# Editing an antibody Fv against an antibiotic biosynthesis monooxygenase family protein

The target is an antibiotic biosynthesis monooxygenase family protein from Rhodospirillales.

Target sequence, possibly a single domain: MAIARIWSCRADPKDPDAYPRHFRDKVLPELDTIPGFLGAMLMRRDLDGAIEYTVLTRWVSLDVIRRFTGRDVNAAVVHPDIAVALIDYDQTVTHSEIVEKVWSSR

Starting Fv, heavy (H:) and light (L:) chains: VH: EVQLVQSGAEVKKPGESLKISCKGSGYTFTSKSIGWVRQMPGKGLEWMGVINPDNSGTRYSPSFQGQVTISADKSISTAYLQWSSLKASDTAMYYCARGLYGSGRGVSYEGLDVWGKGTTVTVSS VL: QSVLTQPPSASGTPGQRVTISCSGSSSNFGSGLVYWYQQLPGTAPKLFIYRNDRRPSGVPDRFSGSKSGTSASLAISGLRSEDEADYYCAAQDISLNSTVFGTGTKVTVL

A model of the two together, with the target as the first chain:
Amino acid sequence: MAIARIWSCRADPKDPDAYPRHFRDKVLPELDTIPGFLGAMLMRRDLDGAIEYTVLTRWVSLDVIRRFTGRDVNAAVVHPDIAVALIDYDQTVTHSEIVEKVWSSR
Amino acid sequence: EVQLVQSGAEVKKPGESLKISCKGSGYTFTSKSIGWVRQMPGKGLEWMGVINPDNSGTRYSPSFQGQVTISADKSISTAYLQWSSLKASDTAMYYCARGLYGSGRGVSYEGLDVWGKGTTVTVSS
Amino acid sequence: QSVLTQPPSASGTPGQRVTISCSGSSSNFGSGLVYWYQQLPGTAPKLFIYRNDRRPSGVPDRFSGSKSGTSASLAISGLRSEDEADYYCAAQDISLNSTVFGTGTKVTVL
Repeated sequence: MAIARIWSCRADPKDPDAYPRHFRDKVLPELDTIPGFLGAMLMRRDLDGAIEYTVLTRWVSLDVIRRFTGRDVNAAVVHPDIAVALIDYDQTVTHSEIVEKVWSSR
Repeated sequence: EVQLVQSGAEVKKPGESLKISCKGSGYTFTSKSIGWVRQMPGKGLEWMGVINPDNSGTRYSPSFQGQVTISADKSISTAYLQWSSLKASDTAMYYCARGLYGSGRGVSYEGLDVWGKGTTVTVSS
Repeated sequence: QSVLTQPPSASGTPGQRVTISCSGSSSNFGSGLVYWYQQLPGTAPKLFIYRNDRRPSGVPDRFSGSKSGTSASLAISGLRSEDEADYYCAAQDISLNSTVFGTGTKVTVL
């Protein structure tokens, strides 16, 4: 069963593009090198005084994820260079089995 | 006006349980986190932990993990700090304070922009 | 163990500038954002500086913050007797997965 891995952060509204740029330029290229990475979505929600970014990544299995996270598969992997730019971020992530995936034609 | 109103002073004996409260008003209670801060007599500030009242997600300082329970009842806009068995070393002032930022699905532990007046807890034989 | 280090005291005469340092490590400044709190005697702390250098409404502009690397500073220009208080810095500590406060600095106006 494919796995969804979900992580969120709160970013400073005065630098709203810092995380999306980091995701595009650093995170996604690294993920694309891992056999079994299936794709990602980066989502945004505006909060009072913060921007919440949520990353959903898709993977063939939990074992694939464990190979890059190490023993604690639930630990977030946050690059130090972006950690200092965020208000806060999830220290742990959630994993879910993907039981249905449906794309509408419109 | 945004306010956090804390329950009154407590005098307890070692081994007793205690639950103190922090009621928020003047804002959407579930939109921001509530943190708890201890200040022992004559000492500095210690962060104890935080709760997102919307989803009850919590995070504890390692020093307080397993020592206290943080909870909330969003239906009455109230957060709680609770001990199952008090020690004399729990004698302190306890503040609740509101997180500066909207918490979303996370549990913010940054910036505390509104503080309660504190609850004094005295634990002595 | 993991705390932000501040000098225990600082003093000045009215009108002087007083600077309080806050020293940490990369783990102590996990988000890179530093907060400062003023605690007047017998009262709850009050947020004076957020996001390193911003002031909430109602905080005098003679209070300013700065941060460089693992060190942060609170500066009080034009020192006044009402500034006599304890001051605490605070930041995220990644290694503790928590907020940490500085050790506190008592400011005395001479």

All structures and outcomes described here are computed predictions for the binding interface, and none is a measurement.

## 1. Round at H:102 and H:109

After G to A at position H:102 and Y to M at position H:109, the binder is predicted to hold the target far more loosely than the reference, which is initially the starting design. (Numbering is sequential along each chain, and unprefixed residues belong to the target.)

In the reference, H:G102 in CDR-H3 makes a backbone-to-backbone hydrogen bond with D48 in a target loop, while H:Y109 only grazes D88 and Q91. The variant cannot be placed reliably, so its contacts are unknown. A methyl group may crowd the close backbone approach, although either edit could be responsible.

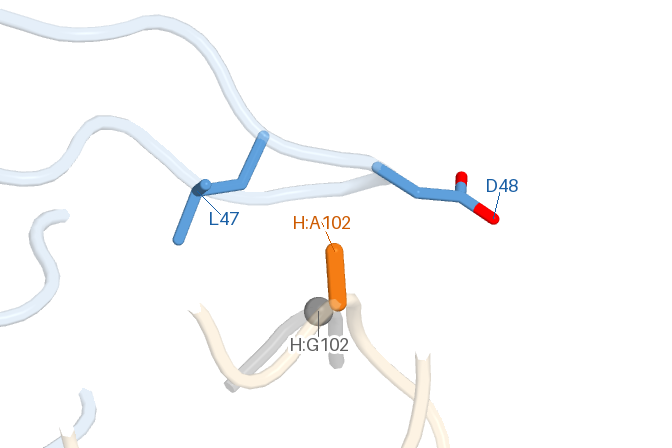
G to A at position H:102 near L47 and D48, overlaid on the reference pose, with the old side chain gray, the new one orange and target residues blue. These views use one predicted model apiece and draw its polar contacts as dashes; a bond that most other predictions lack is treated as absent in the text.

## 2. Round at H:101 and H:110

With the reference as the baseline, Y to T at position H:101 and E to D at position H:110 raise predicted affinity. Both are carried forward.

H:Y101 lies against I87, whereas the smaller threonine rests on G49 and A50. The shortened acid at H:110 goes from brushing I87 and D88 to sitting against I87, and H:Y109 gains a backbone hydrogen bond to D88. The smaller residues plausibly let CDR-H3 settle closer to the target strand, but their contributions cannot be separated.

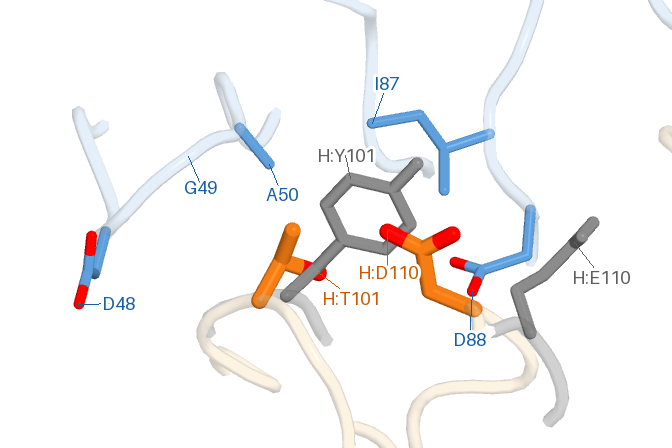
Y to T at position H:101 and E to D at position H:110, with D48, G49, A50, I87 and D88.

## 3. Round at H:104 and H:105

G to A at position H:104 and R to M at position H:105 leave the Fv a much weaker binder in the prediction.

In the reference, H:G104 skims R45, L47 and E52 on the target's strands. H:R105 hydrogen-bonds to S8 and makes a backbone hydrogen bond with E52. No dependable pose emerges for the variant. Methionine lacks arginine's charge and side-chain donors, and alanine may not fit where glycine does.

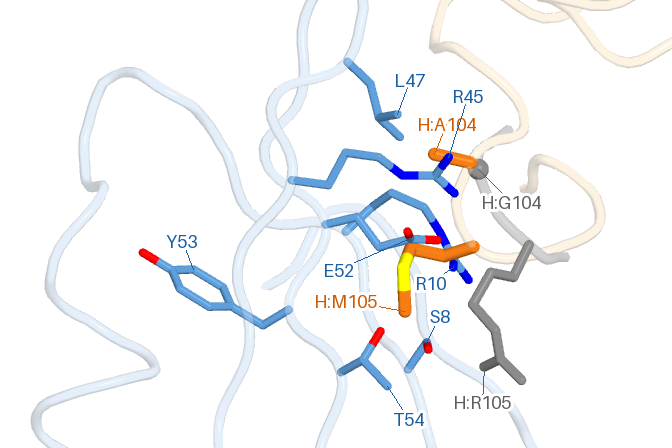
G to A at position H:104 and R to M at position H:105, overlaid on the reference pose near S8, R45, L47 and E52.

## 4. Round at L:32 and L:33

Relative to the reference, G to P at position L:32 and L to H at position L:33 make the modelled interaction much stronger. Both join the reference.

In CDR-L1, L:G32 has no lasting contact, but proline lays its ring against the helical residue V84. Histidine retains leucine's contact with I87 and adds a hydrogen bond to the L86 backbone, which an aliphatic side chain cannot make. Elsewhere, H:T101, H:S108 and the H:G102 backbone gain hydrogen bonds to R10, while L:R51 loses one to the G49 backbone. A stiffer, better anchored CDR-L1 may help seat CDR-H3, though the credit belongs to the pair.

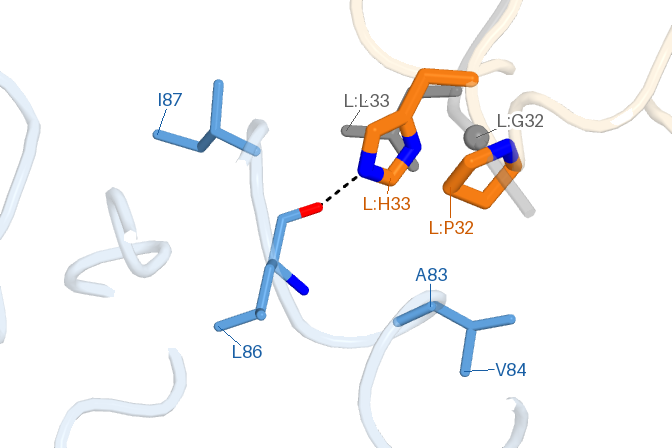
G to P at position L:32 and L to H at position L:33, with A83, V84, L86 and I87.

## 5. Round at H:104 and L:32

G to M at position H:104 and P to T at position L:32 are expected to weaken binding greatly.

The variant's placement is too uncertain to interpret. Methionine brings bulk to the spot where glycine passes R45, L47 and E52, and threonine removes the ring that meets V84. Crowding, a looser CDR-L1, or both could account for the loss.

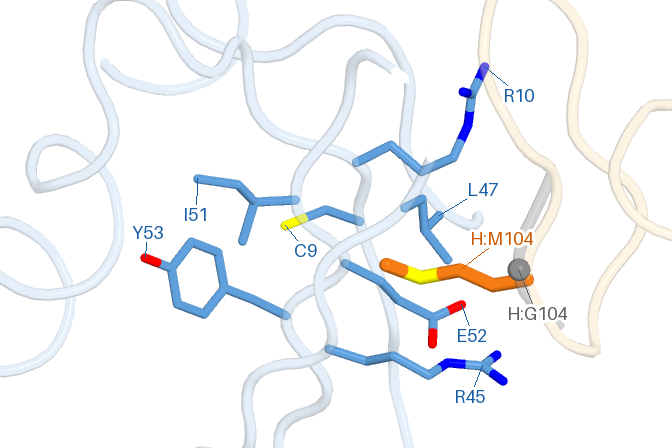
G to M at position H:104, overlaid on the reference pose near R10, R45, L47 and E52.

## 6. Round at H:103 and L:97

The variant with S to T at position H:103 and N to Q at position L:97 seems, as modelled, to bind far less strongly than the reference.

Like serine, threonine only brushes R10 and L47, and it no longer reaches E52. Glutamine in CDR-L3 keeps asparagine's contact with Q91, but nearby L:I94 loses its own. These small shifts do not explain so large a decline.

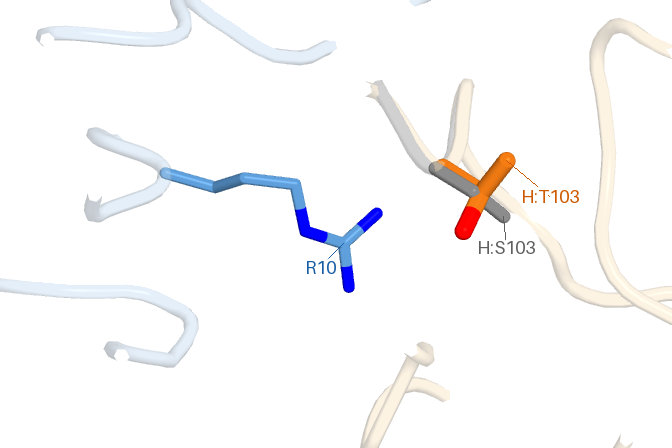
S to T at position H:103, beside R10.

## 7. Round at H:102 and L:51

After G to E at position H:102 and R to K at position L:51, the binder's predicted hold is far looser than that of the reference.

The H:G102 backbone bonds to both R10 and D48, and L:R51 in CDR-L2 forms a salt bridge with D12 while leaning on I87. The variant has no trustworthy pose. Glutamate would bring bulk and like charge close to D48, and lysine, although positive, lacks arginine's reach and flat guanidinium group.

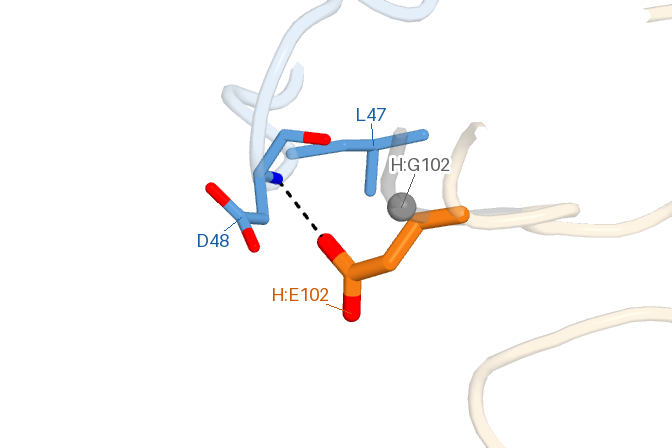
G to E at position H:102, with L47 and D48.

## 8. Round at H:105 and L:51

Measured against the reference only in the model, R to N at position H:105 and R to F at position L:51 lower predicted affinity sharply.

Asparagine keeps the backbone hydrogen bond with E52, but bonds to R45 in place of S8 and gives up the close fit against E52. Phenylalanine still meets I87 but cannot form a salt bridge with D12. H:D110 trades its I87 contact for a salt bridge with R10. That new pairing apparently does not make up for removing positive charge near D12 and E52.

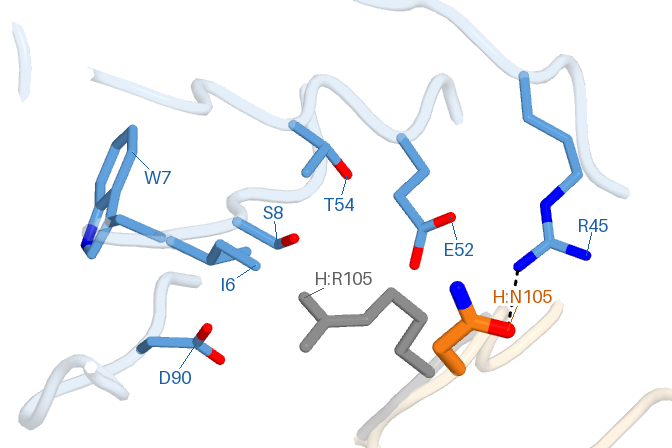
R to N at position H:105, with S8, R45, E52 and D90.

## 9. Round at H:104 and L:54

G to R at position H:104 and R to K at position L:54 give what is computed to be a much weaker binder.

In the reference, L:R54 of CDR-L2 pairs with D12 despite the like charge of nearby K14. The variant finds no credible placement. Lysine preserves the charge there, so the more drastic edit is at H:104, where arginine could pair with E52 but may lack room and be repelled by R45.

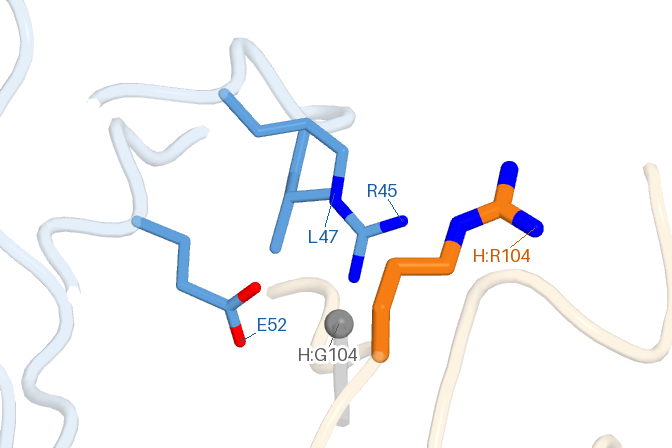
G to R at position H:104, with R45, L47 and E52.

## 10. Round at H:32 and L:94

Relative to the reference, K to S at position H:32 and I to F at position L:94 make the predicted interaction weaker.

H:K32 in CDR-H1 lies along D48 and forms a salt bridge with it, whereas the short, neutral serine makes no persistent contact. Phenylalanine keeps isoleucine's contact with Q91 and also reaches Y89. The lost charge pair probably outweighs the added surface, though neither edit is tested alone.

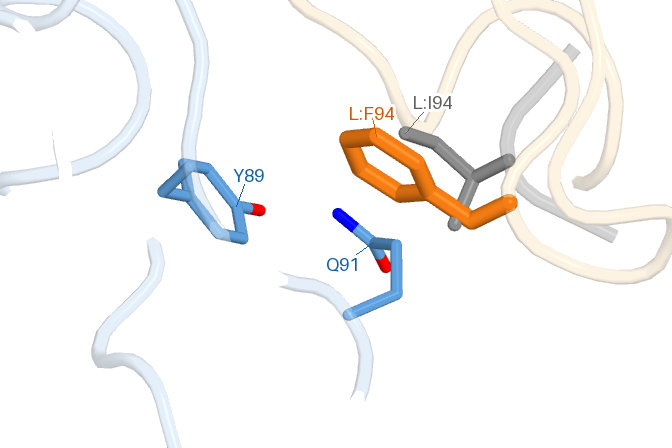
I to F at position L:94, with Y89 and Q91.

## 11. Round at H:109 and L:94

Y to W at position H:109 and I to L at position L:94 are expected to weaken binding.

Tryptophan preserves both the backbone hydrogen bond and the close contact with D88. Leucine merely grazes Y89 and Q91, where isoleucine sits firmly against Q91. The hydrogen bonds from H:T101, H:G102 and H:S108 to R10 all disappear, suggesting that the altered shapes shift CDR-H3.

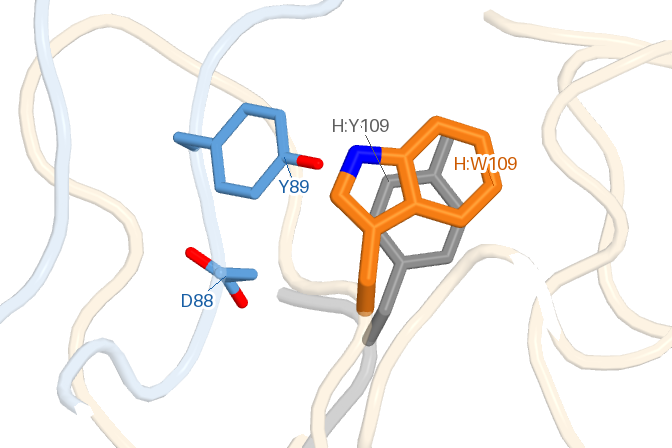
Y to W at position H:109, with D88 and Y89.

## 12. Round at L:51 and L:54

The prediction suggests that the variant with R to E at position L:51 and R to S at position L:54 binds far less strongly than the reference.

Both arginines form salt bridges with D12, and without them the complex cannot be modelled with confidence. Serine would relieve the repulsion from K14, but it offers D12 no countercharge, and glutamate would probably repel that aspartate.

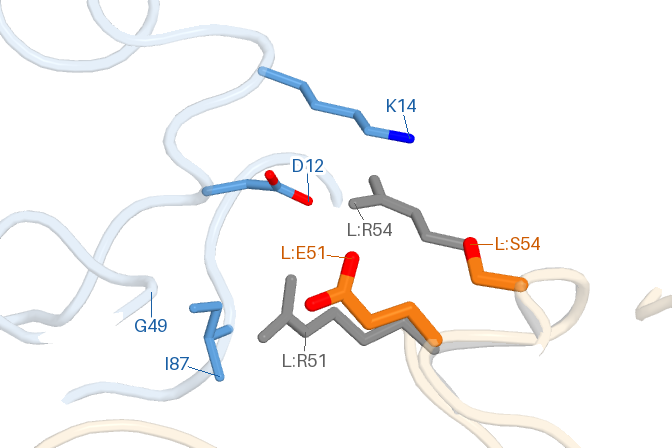
R to E at position L:51 and R to S at position L:54, overlaid on the reference pose with D12, K14, G49 and I87.

## 13. Round at H:104 and L:94

After G to P at position H:104 and I to T at position L:94, the modelled binder holds on far more loosely than the reference.

Again no reliable pose results. Proline restricts the backbone, and threonine offers Q91 less surface than isoleucine. Alanine, methionine, arginine and proline at H:104 share this outcome despite different partner edits, which suggests a need for glycine's small size or backbone freedom.

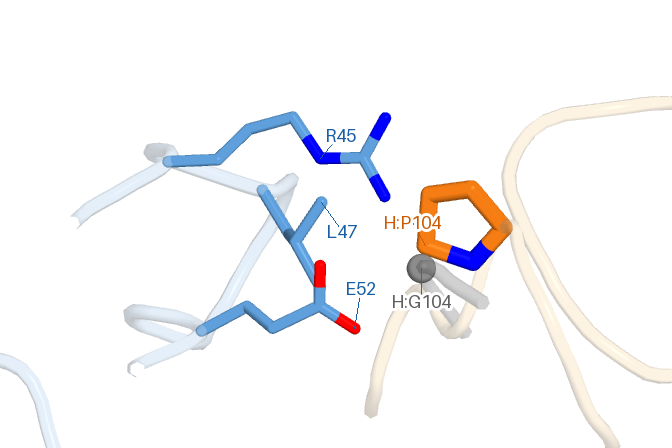
G to P at position H:104, with R45, L47 and E52.

## 14. Round at H:102 and H:110

With the reference as the baseline, G to V at position H:102 and D to S at position H:110 greatly lower computed affinity.

Valine loses the backbone hydrogen bonds to R10 and D48 and only skims R10, L47 and E52. Serine retreats to slight contact with I87 and D88. H:K32 exchanges its D48 salt bridge for a hydrogen bond to that residue's backbone. H:T101 leaves G49 and touches R10 without bonding to it, while H:S103 gains a hydrogen bond to R10. Together with the alanine and glutamate variants, this suggests that a side chain at H:102 disturbs the loop's fit.

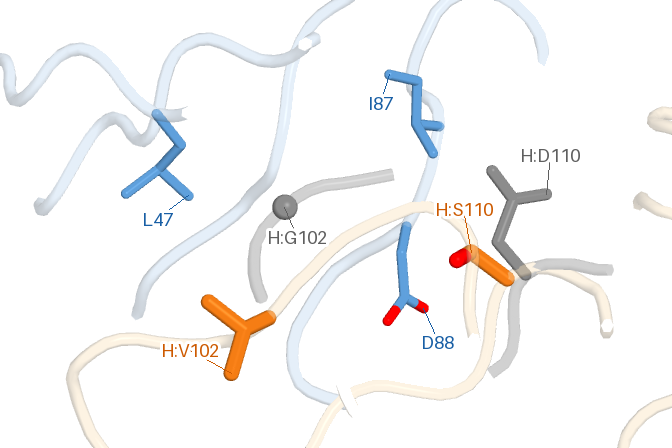
G to V at position H:102 and D to S at position H:110 near L47, I87 and D88, with the old binder overlaid on the new pose.

## The resulting design and what the target favors

The best design is that of round 4, carrying H:T101, H:D110, L:P32 and L:H33. It is predicted to bind far better than the starting Fv, with moderate confidence in its interface.

Final sequence: VH: EVQLVQSGAEVKKPGESLKISCKGSGYTFTSKSIGWVRQMPGKGLEWMGVINPDNSGTRYSPSFQGQVTISADKSISTAYLQWSSLKASDTAMYYCARGLTGSGRGVSYDGLDVWGKGTTVTVSS VL: QSVLTQPPSASGTPGQRVTISCSGSSSNFGSPHVYWYQQLPGTAPKLFIYRNDRRPSGVPDRFSGSKSGTSASLAISGLRSEDEADYYCAAQDISLNSTVFGTGTKVTVL

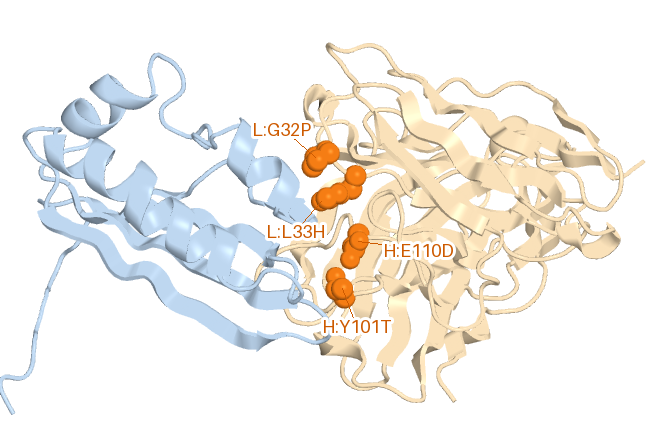
The final complex, with the target pale blue, the binder pale orange and side chains that differ from the start as orange spheres.

Because edits come in pairs, preferences at single positions remain inferences. The predictions favor a compact CDR-H3, with glycine at H:102 for backbone bonding to R10 and D48, and glycine at H:104 beside R45, L47 and E52. Small hydroxyl side chains at H:101 and H:108 suit R10, while H:Y109 and the short H:D110 fit against D88 and I87.

They also favor long, positive side chains near the target's acids: H:K32 at D48, H:R105 at E52 and S8, and L:R51 and L:R54 at D12. The patch formed by V84, L86 and I87 suits proline at L:32 and a hydrogen-bonding ring at L:33, and Q91 is best met by L:I94 and L:N97 among the residues tried.

The predictions argue against replacing the glycines at H:102 and H:104, removing or reversing those positive charges, and disturbing the bonds around R10. Even conservative edits, including serine to threonine, arginine to lysine and isoleucine to leucine, appear here only in variants predicted to bind less well.